A nanobody against a Bacteroidota DUF1493 family protein

A tryptophan in a loop marked this site on the target, a DUF1493 family protein from Bacteroidota. Near it lay tyrosines, several aspartates and another loop rich in hydrophobic residues. The structures and binding effects described here came from prediction and are presumably reasonable guesses, but none was measured.

Target sequence: MEKEFNELKLFLSEFWSYNITKIKEEYSLDDLGMYGDDKRDFLKAFFEKFDIDSEDMNYEKFCEPEIFNPLSFIFKKMKNEKIKIPINHLVSVIKKRKWFDPT

Starting nanobody: QVQLQESGGGLVQPGGSLRLSCAASGDTDIINSIGWYRQSPGKQRELVATIDLFRKTNHVYSVKGRFTISRENAKNAWYLQMNSLKPEDTGVYYCHAVLLLERESWGQGTQVTVSS

This is the structural model for those sequences.
């Protein structure tokens, strides 16, 4: 568990200039500021980096359409309708090497 | 907590340029994205441009090609370069930060006036 979490934190820091000491397993990708196409691009890079079978991934369950105004009522409503992906779920996906939806 | 301070506003002629600055202080390593918003008298505050954690920029159509949002290499300052200014760009410009855990912070605003 901690090994895969540390590997994921290192990946996050290589992908972004992000302070990995602030990342906790219970945070979601939304908490880290990933929305829309950024979230989709991250997940694709994540599947490639960790050699994850992504056959069962349905991005529309998790990723908002591209909307530029983060304060708009419509964007905030769309975020509430999407399933959140916690960091600890991604750790579980790394261990399994296959995508499965978070509970 | 994160505090934001805007500067660089002022009076300028149509066709002129201004560069707005947003300086962040406090716990600045939790800033996920920065946006510039503006508010004209009698109107709602509207988005102008954003730059996110991945340095992806977005500009609203009315300013695209004229305004450019950017980030200082030292990470604690952001800029809005405003070129080819028009009277309709007049308003109070606010720096806005989206922080870790989707919290937010606003600056106090800086006045931009484009007038002959």
């Amino acid at each position: 568990m901690e090994k895969e979490f540390n590997e994921l934190k290192l990946f996050l820091s290589e992908f972004w200039s992000y302070n990995i000491t602030k990342i906790k397993e219970e945070y979601s990708l939304d908490d880290l500021g990933m929305y829309g196409d950024d979230k989709r691009d991250f997940l694709k890079a994540f599947f490639e980096k960790f050699d994850i079978d992504s056959e069962d991934m349905n991005y529309e369950k998790f990723c908002e359409p591209e909307i530029f105004n983060p304060l708009s009522f419509i964007f905030k409503k769309m975020k509430n309708e999407k399933i959140k992906i916690p960091i600890n779920h991604l750790v579980s996906v790394i261990k399994k090497r296959k995508w499965f939806d978070p509970t | 907590q994160v505090q934001l301070q805007e500067s660089g506003g002022g009076l300028v002629q149509p066709g002129g340029s201004l560069r707005l600055s947003c300086a962040a202080s406090g716990d600045t390593d939790i800033i996920n994205s920065i946006g510039w918003y503006r508010q004209s008298p009698g109107k709602q505050r509207e988005l102008v441009a954003t730059i996110d954690l991945f340095r992806k920029t977005n500009h609203v159509y009315s300013v695209k090609g004229r305004f450019t949002i950017s980030r200082e290499n030292a990470k604690n300052a952001w800029y809005l370069q405003m070129n080819s200014l028009k009277p309709e760009d007049t308003g109070v410009y606010y720096c806005h930060a989206v922080l870790l855990l989707e919290r937010e912070s606003w600056g106090q605003g800086t006045q931009v006036t484009v007038s002959s």

Residues are numbered sequentially along each chain, without an antibody numbering scheme. All substitutions were in the binder, and each design was compared with the baseline, the best design up to that point.

Design 1. L100G removed a CDR3 side chain that packed against target Tyr27 and Leu32. The design ranked far worse, and no reliable pose emerged. The leucine probably anchored the loop on this hydrophobic patch, which glycine could not fill.

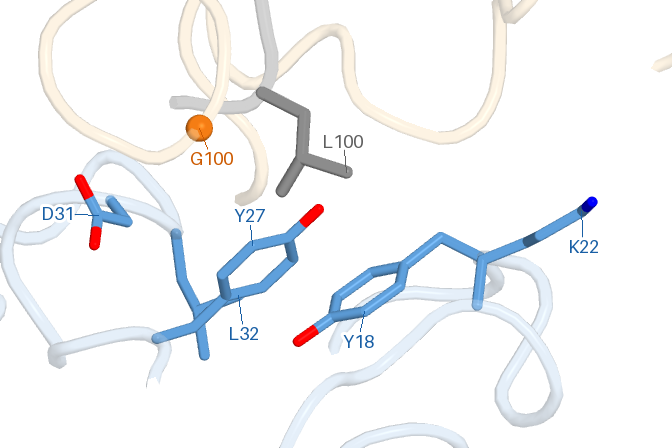
L100G near target Tyr27 and Leu32, with the old side chain gray, the new one orange and target residues blue. These views use one predicted model apiece and draw its polar contacts as dashes; the text goes by what most predictions agree on, which may be fewer bonds.

Design 2. T50W enlarged a CDR2 residue that only grazed target Phe68 and Pro70. Predicted affinity was essentially unchanged, so the baseline stood. The tryptophan lay against target Pro70 and Leu71 in a shifted pose, but framework contacts with Phe68 and Leu71 were lost, perhaps cancelling the gain.

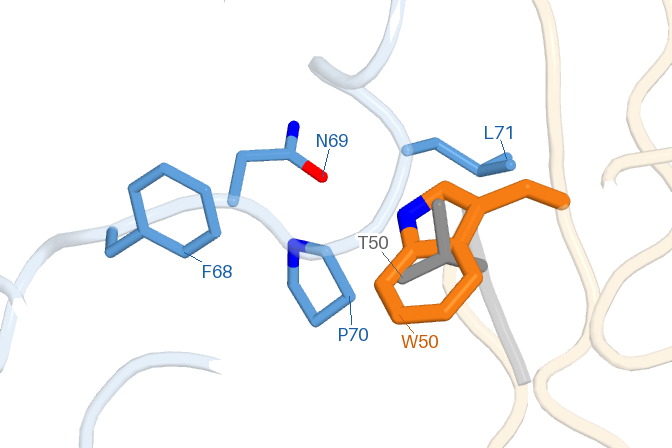
T50W with target Phe68, Pro70 and Leu71.

Design 3. T50W/F54K paired that substitution with replacement of a CDR2 phenylalanine that packed on target Phe15, Trp16 and Asp38. This design was predicted to bind more tightly and became the baseline. Trp50 met target Phe68 and Pro70. Lys54 packed on target Trp16, formed a salt bridge with Asp38 and hydrogen-bonded to the backbones of Ser17 and Gly33. Since T50W alone was neutral, the lysine probably made the difference, at least alongside Trp50, by suiting a spot both aromatic and acidic.

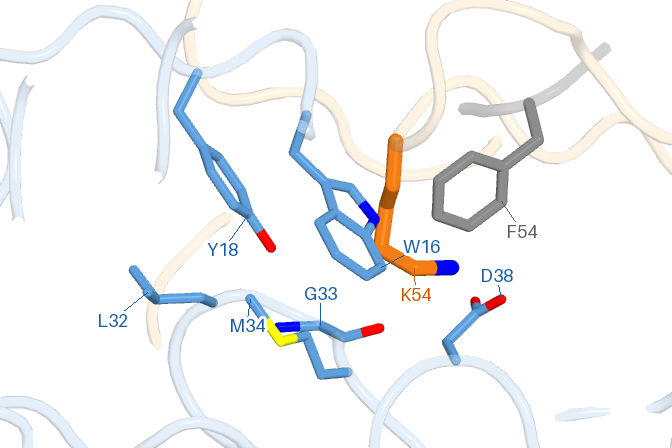
F54K near target Trp16, Gly33 and Asp38, with the old binder laid onto the new pose.

Design 4. W50L/E102Y replaced the tryptophan on target Phe68 and Pro70, along with a CDR3 glutamate that sat near target Asp30 and Asp31, hydrogen-bonded to Tyr35 and paired with Lys79. Predicted affinity fell. Leu50 made no lasting contact, while Tyr102 packed on target Phe73 and Lys76. Lost aromatic packing, lost polar bonds or both could have been responsible.

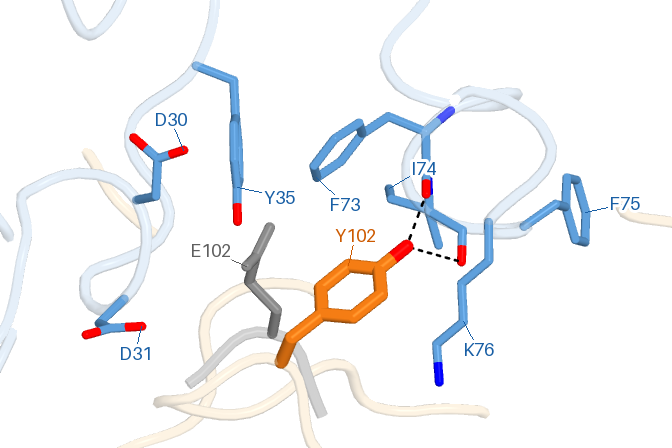
E102Y with target Tyr35, Phe73 and Lys76.

Design 5. N32D put a charge on a CDR1 residue that hydrogen-bonded to the backbone of target Leu32. The design was predicted to bind far more weakly and had no dependable pose. Aspartate cannot donate the amide's hydrogen bond, and it would bring negative charge toward an already acidic surface.

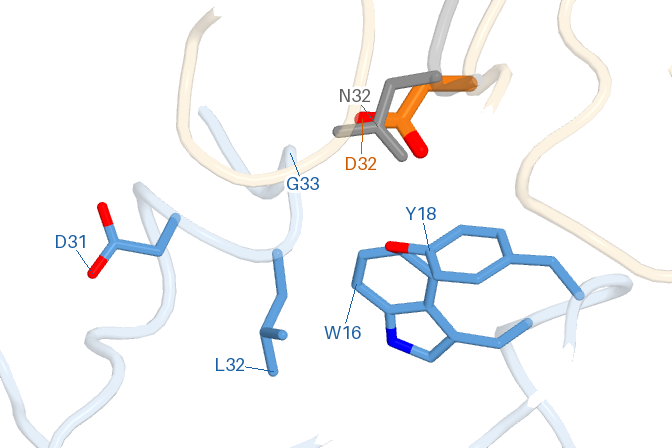
N32D near target Asp31, Leu32 and Gly33.

Design 6. L53R changed a CDR2 leucine that just brushed target Ser17. It ranked worse. The arginine bonded to the Ser17 backbone, but the pose moved, and binder Asn32 and Lys54 lost hydrogen bonds to the target backbone. The new bond apparently did not repay that disruption.

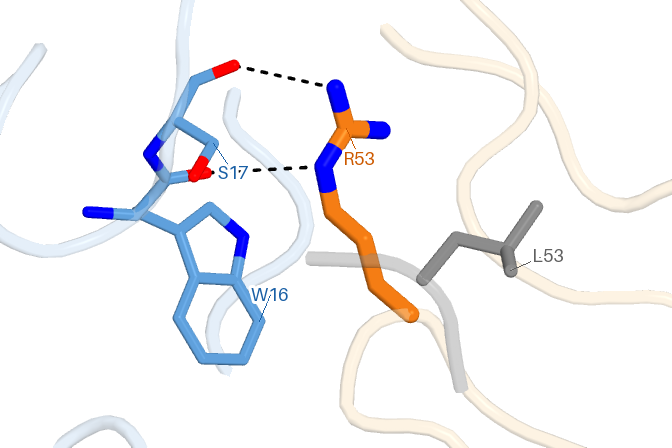
L53R beside target Trp16 and Ser17.

Design 7. L101V shortened a CDR3 residue that packed on target Tyr27 and Asp31 and shared a backbone hydrogen bond with Asp31. Predicted binding held level, and the baseline was kept. Valine preserved the Tyr27 contact and the backbone bond, suggesting that packing on Asp31 was dispensable.

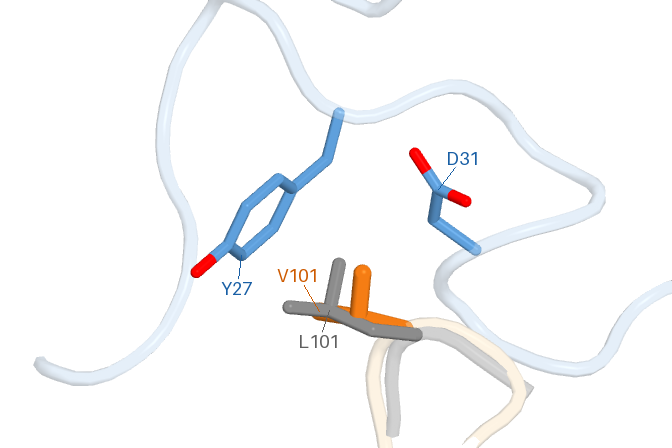
L101V with target Tyr27 and Asp31.

Design 8. L100T placed a small polar residue where leucine lay against target Tyr27 and Leu32. The design was predicted to bind worse. Threonine only skimmed target Asp31, and the binder also lost contacts with target Lys22 and Tyr35. Like glycine, it seemed too small to cover the patch.

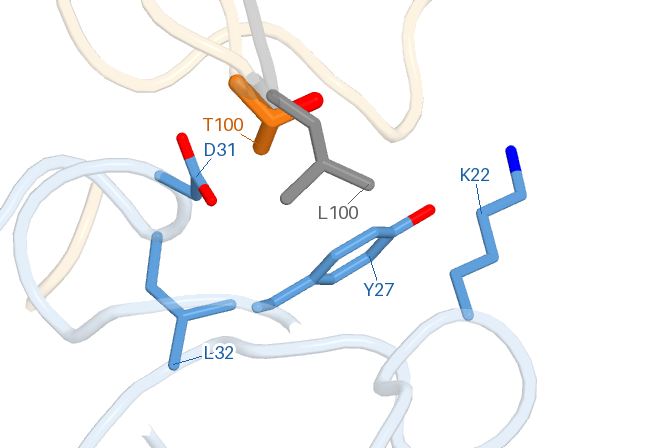
L100T near target Tyr27, Asp31 and Leu32.

Design 9. E102L removed the glutamate that bonded to target Tyr35 and Lys79 near Asp30 and Asp31. The ranking hardly moved, and the substitution was not kept. Leucine packed on Tyr35. That contact and relief from charge repulsion may have balanced the lost polar bonds.

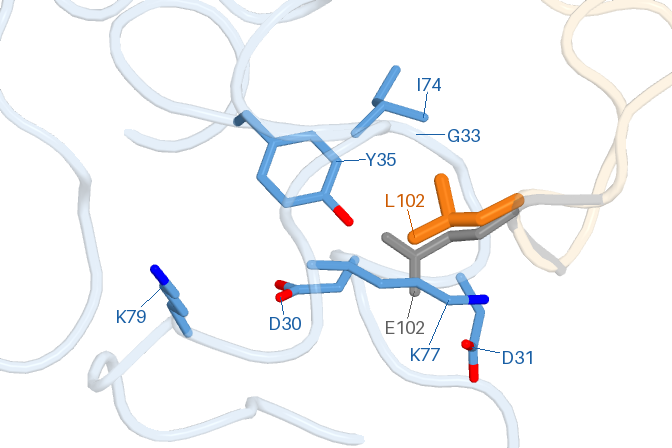
E102L among target Asp30, Asp31, Tyr35 and Lys79.

Design 10. L101F put an aromatic ring in place of the leucine on target Tyr27 and Asp31. Predicted affinity dropped. Phenylalanine kept the local contacts, but binder Ile30 left target Lys22, and binder Asn32 and Lys54 lost bonds to the backbones of target Leu32 and Gly33. The extra bulk may have unsettled the neighbouring loops.

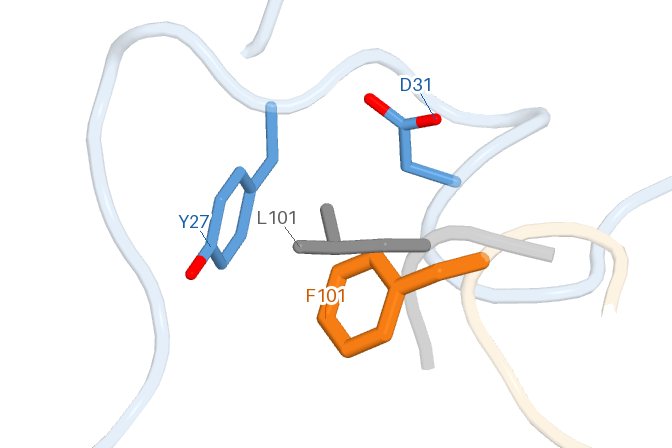
L101F with target Tyr27 and Asp31.

Design 11. L101A trimmed the same leucine, on target Tyr27 and Asp31, to a methyl group. The design ranked about level with the baseline, which stayed. Alanine still touched Tyr27 and kept the backbone bond to Asp31, so this position appeared to need little side chain.

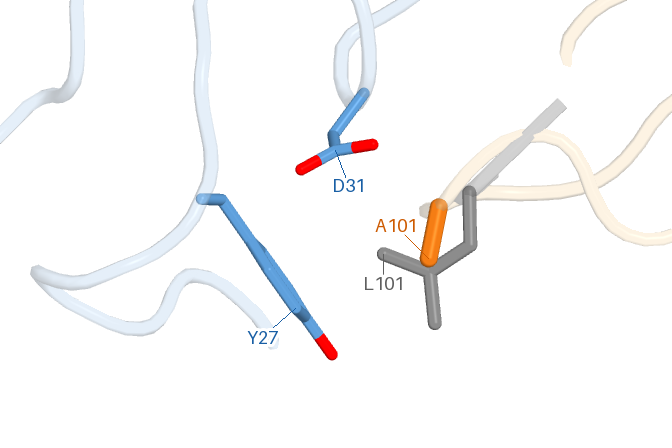
L101A with target Tyr27 and Asp31.

Design 12. L53S made the leucine at the edge of target Ser17 small and polar. It ranked far worse, with no trustworthy pose. So slight a contact did not explain the loss. Given the arginine result too, the leucine may have supported the shape of CDR2.

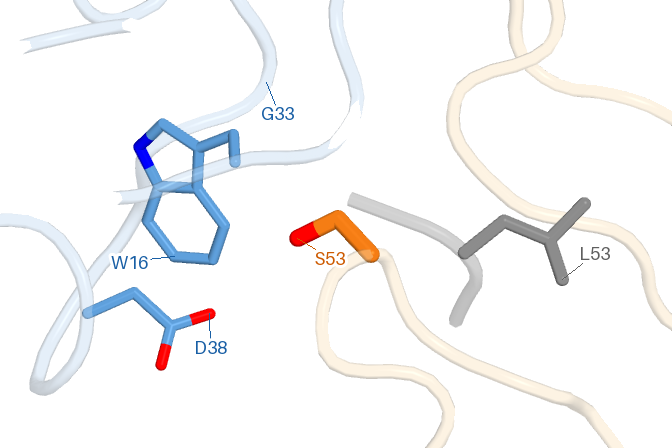
L53S near target Trp16, Gly33 and Asp38.

Design 13. D52L replaced a CDR2 aspartate that lay close to the like-charged target Asp38. Predicted affinity rose, and this design became the baseline. Leu52 packed on target Trp16, while binder Lys54 and Leu100 gained contact with Tyr18 and Arg55 with Phe15. Trading repulsion for hydrophobic packing probably helped, even though Lys54 gave up its links to target Asp38 and Gly33.

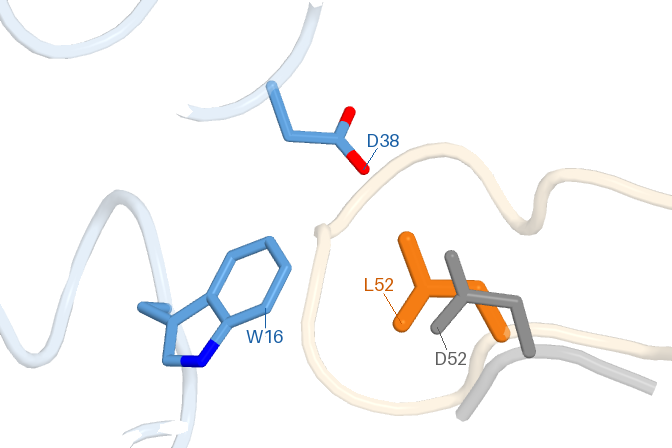
D52L with target Trp16 and Asp38.

Design 14. R55G/L101F changed the leucine on target Tyr27 and Asp31 and removed a CDR2 arginine that packed on target Phe15 and Trp16 and formed salt bridges with Asp38 and Asp41. The pair was predicted to bind much more weakly. Gly55 had no stable contact, Phe101 additionally reached target Tyr18, and the shifted pose broke CDR1's hold on target Lys22. Losing the arginine plausibly hurt, but L101F had been unfavorable on an earlier baseline and could share the blame.

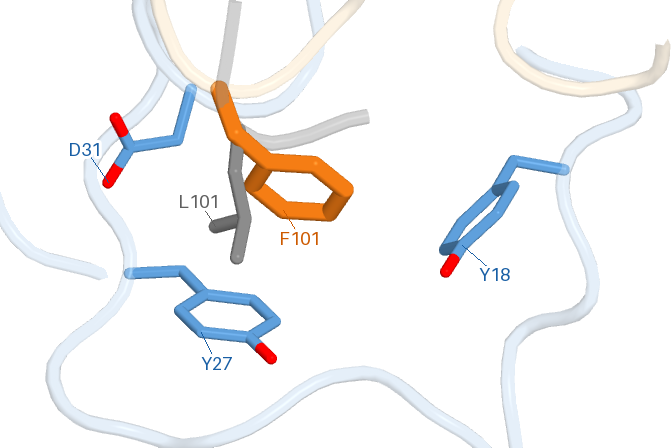
L101F with target Tyr18, Tyr27 and Asp31.

Design 15. D29M/N32W altered CDR1, where the aspartate lightly touched target Tyr18, Asn19 and Lys22 and the asparagine packed on Gly33. The design ranked far worse and yielded no convincing pose. Tryptophan may have been too large for a spot so near the target backbone, though the effect of the methionine could not be separated.

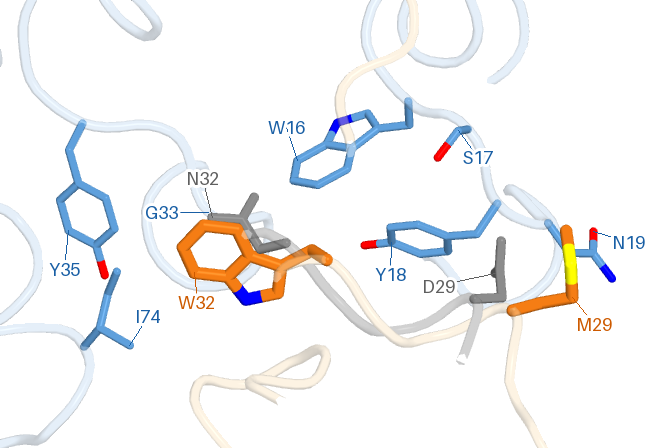
D29M/N32W near target Tyr18, Asn19 and Gly33.

Design 16. L99W/L100I changed adjacent CDR3 leucines, the first grazing target Tyr18 and the second packed on Tyr18, Tyr27 and Leu32. Predicted affinity fell sharply. Trp99 found no steady partner, Ile100 touched target Tyr27 and Asp31, and the pose shifted, taking binder Leu52 off target Trp16. Either the added bulk or the altered branching could have displaced the loop.

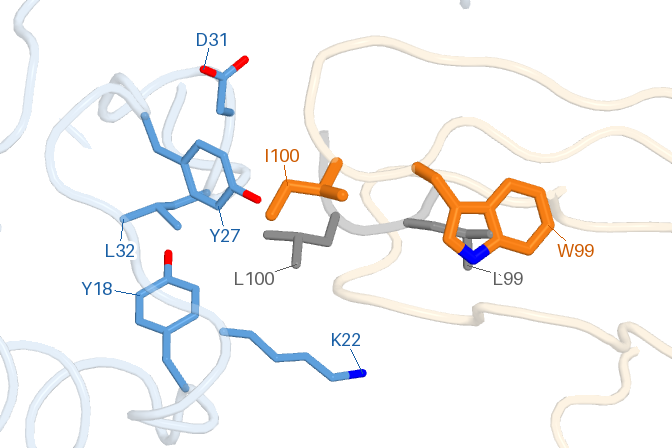
L99W/L100I near target Tyr18, Tyr27, Asp31 and Leu32.

Design 17. L52H/K54Y replaced the leucine on target Trp16 and the lysine that lay along Trp16, Ser17 and Tyr18. The design was predicted to bind far worse. His52 and Tyr54 kept most of those contacts, although CDR3 lost packing by Leu100 on target Tyr27 and a hydrogen bond to Tyr35. The local contacts did not account for so large a fall, and neither substitution was tested alone.

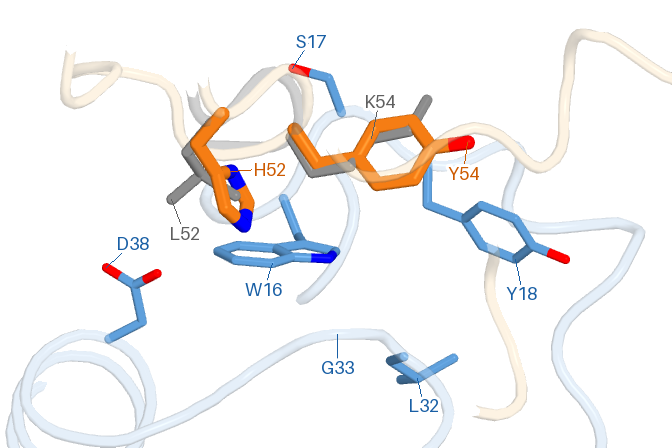
L52H/K54Y with target Trp16, Ser17 and Tyr18.

Design 18. T57P changed a CDR2 threonine that had no consistent contact with the target. The design ranked better and became the baseline. Proline made no lasting contact either, so the contacts offered no explanation. It may have stiffened the loop in a useful shape.

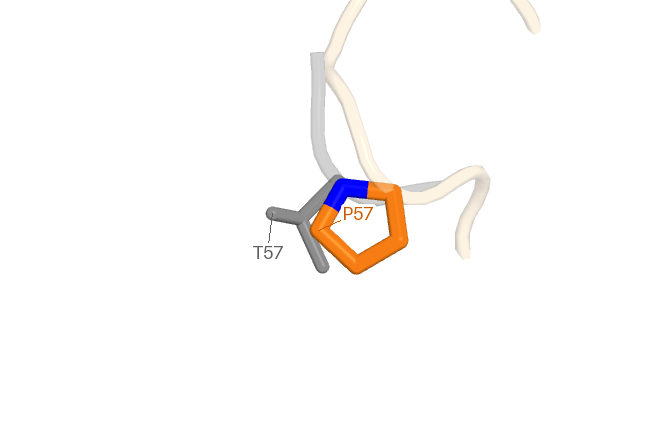
T57P, with no target residue close enough to be drawn.

Design 19. E104L replaced a CDR3 glutamate that lay at the fringe of target Leu71 and Lys76. It was predicted to bind more weakly. Leucine packed on target Ile74, but framework Tyr37 and Leu47 lost contacts with target Asn69, as did Tyr61 with Phe68. The new packing apparently came at the expense of the framework's fit.

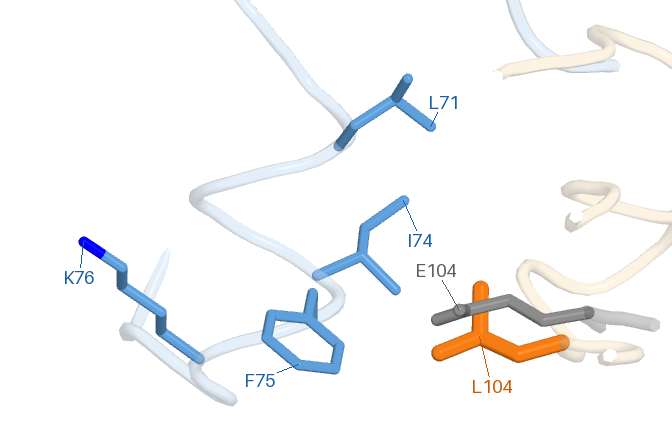
E104L near target Leu71, Ile74 and Lys76.

The best design overall was design 18, carrying T50W/D52L/F54K/T57P. It ranked far better than the starting nanobody, and its interface was predicted with confidence.

Final nanobody: QVQLQESGGGLVQPGGSLRLSCAASGDTDIINSIGWYRQSPGKQRELVAWILLKRKPNHVYSVKGRFTISRENAKNAWYLQMNSLKPEDTGVYYCHAVLLLERESWGQGTQVTVSS

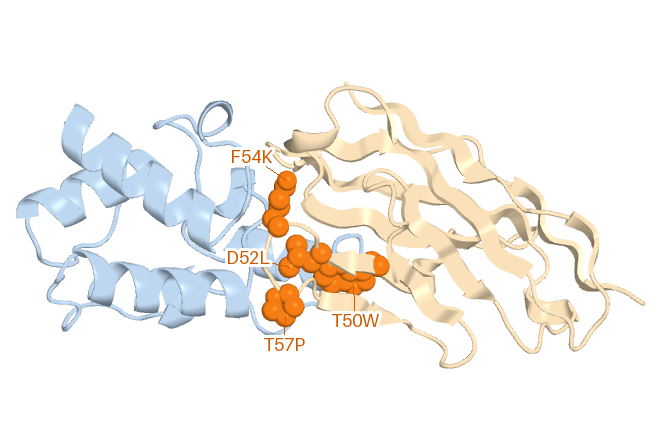
The final complex, with the target pale blue, the binder pale orange and the side chains that differ from the start as orange spheres.

The predictions favored a binder that covered target Trp16 with CDR2. That meant hydrophobic Leu52 in place of an acid near target Asp38, Lys54 along target Trp16 to Tyr18 with a backbone bond to Ser17, and probably Arg55 reaching target Asp38 and Asp41. Leu53 and Pro57 were preferred despite little or no contact, perhaps for loop shape.

In CDR3, the predictions favored Leu100 on target Tyr18, Tyr27 and Leu32, and a small or medium aliphatic residue at 101 bonded through its backbone to target Asp31. Position 102 accepted glutamate or leucine. In CDR1, Asn32 sat against target Gly33, while Asp27 and Ile30 held target Lys22. Binder Trp50, neutral on its own, joined the framework in covering the target loop from Phe68 to Leu71.

The changes to avoid, by these predictions, were a small residue at binder position 100, an acid at 32, serine or arginine at 53, phenylalanine at 101 and leucine at 104. New contacts often brought no predicted gain when established ones were lost elsewhere.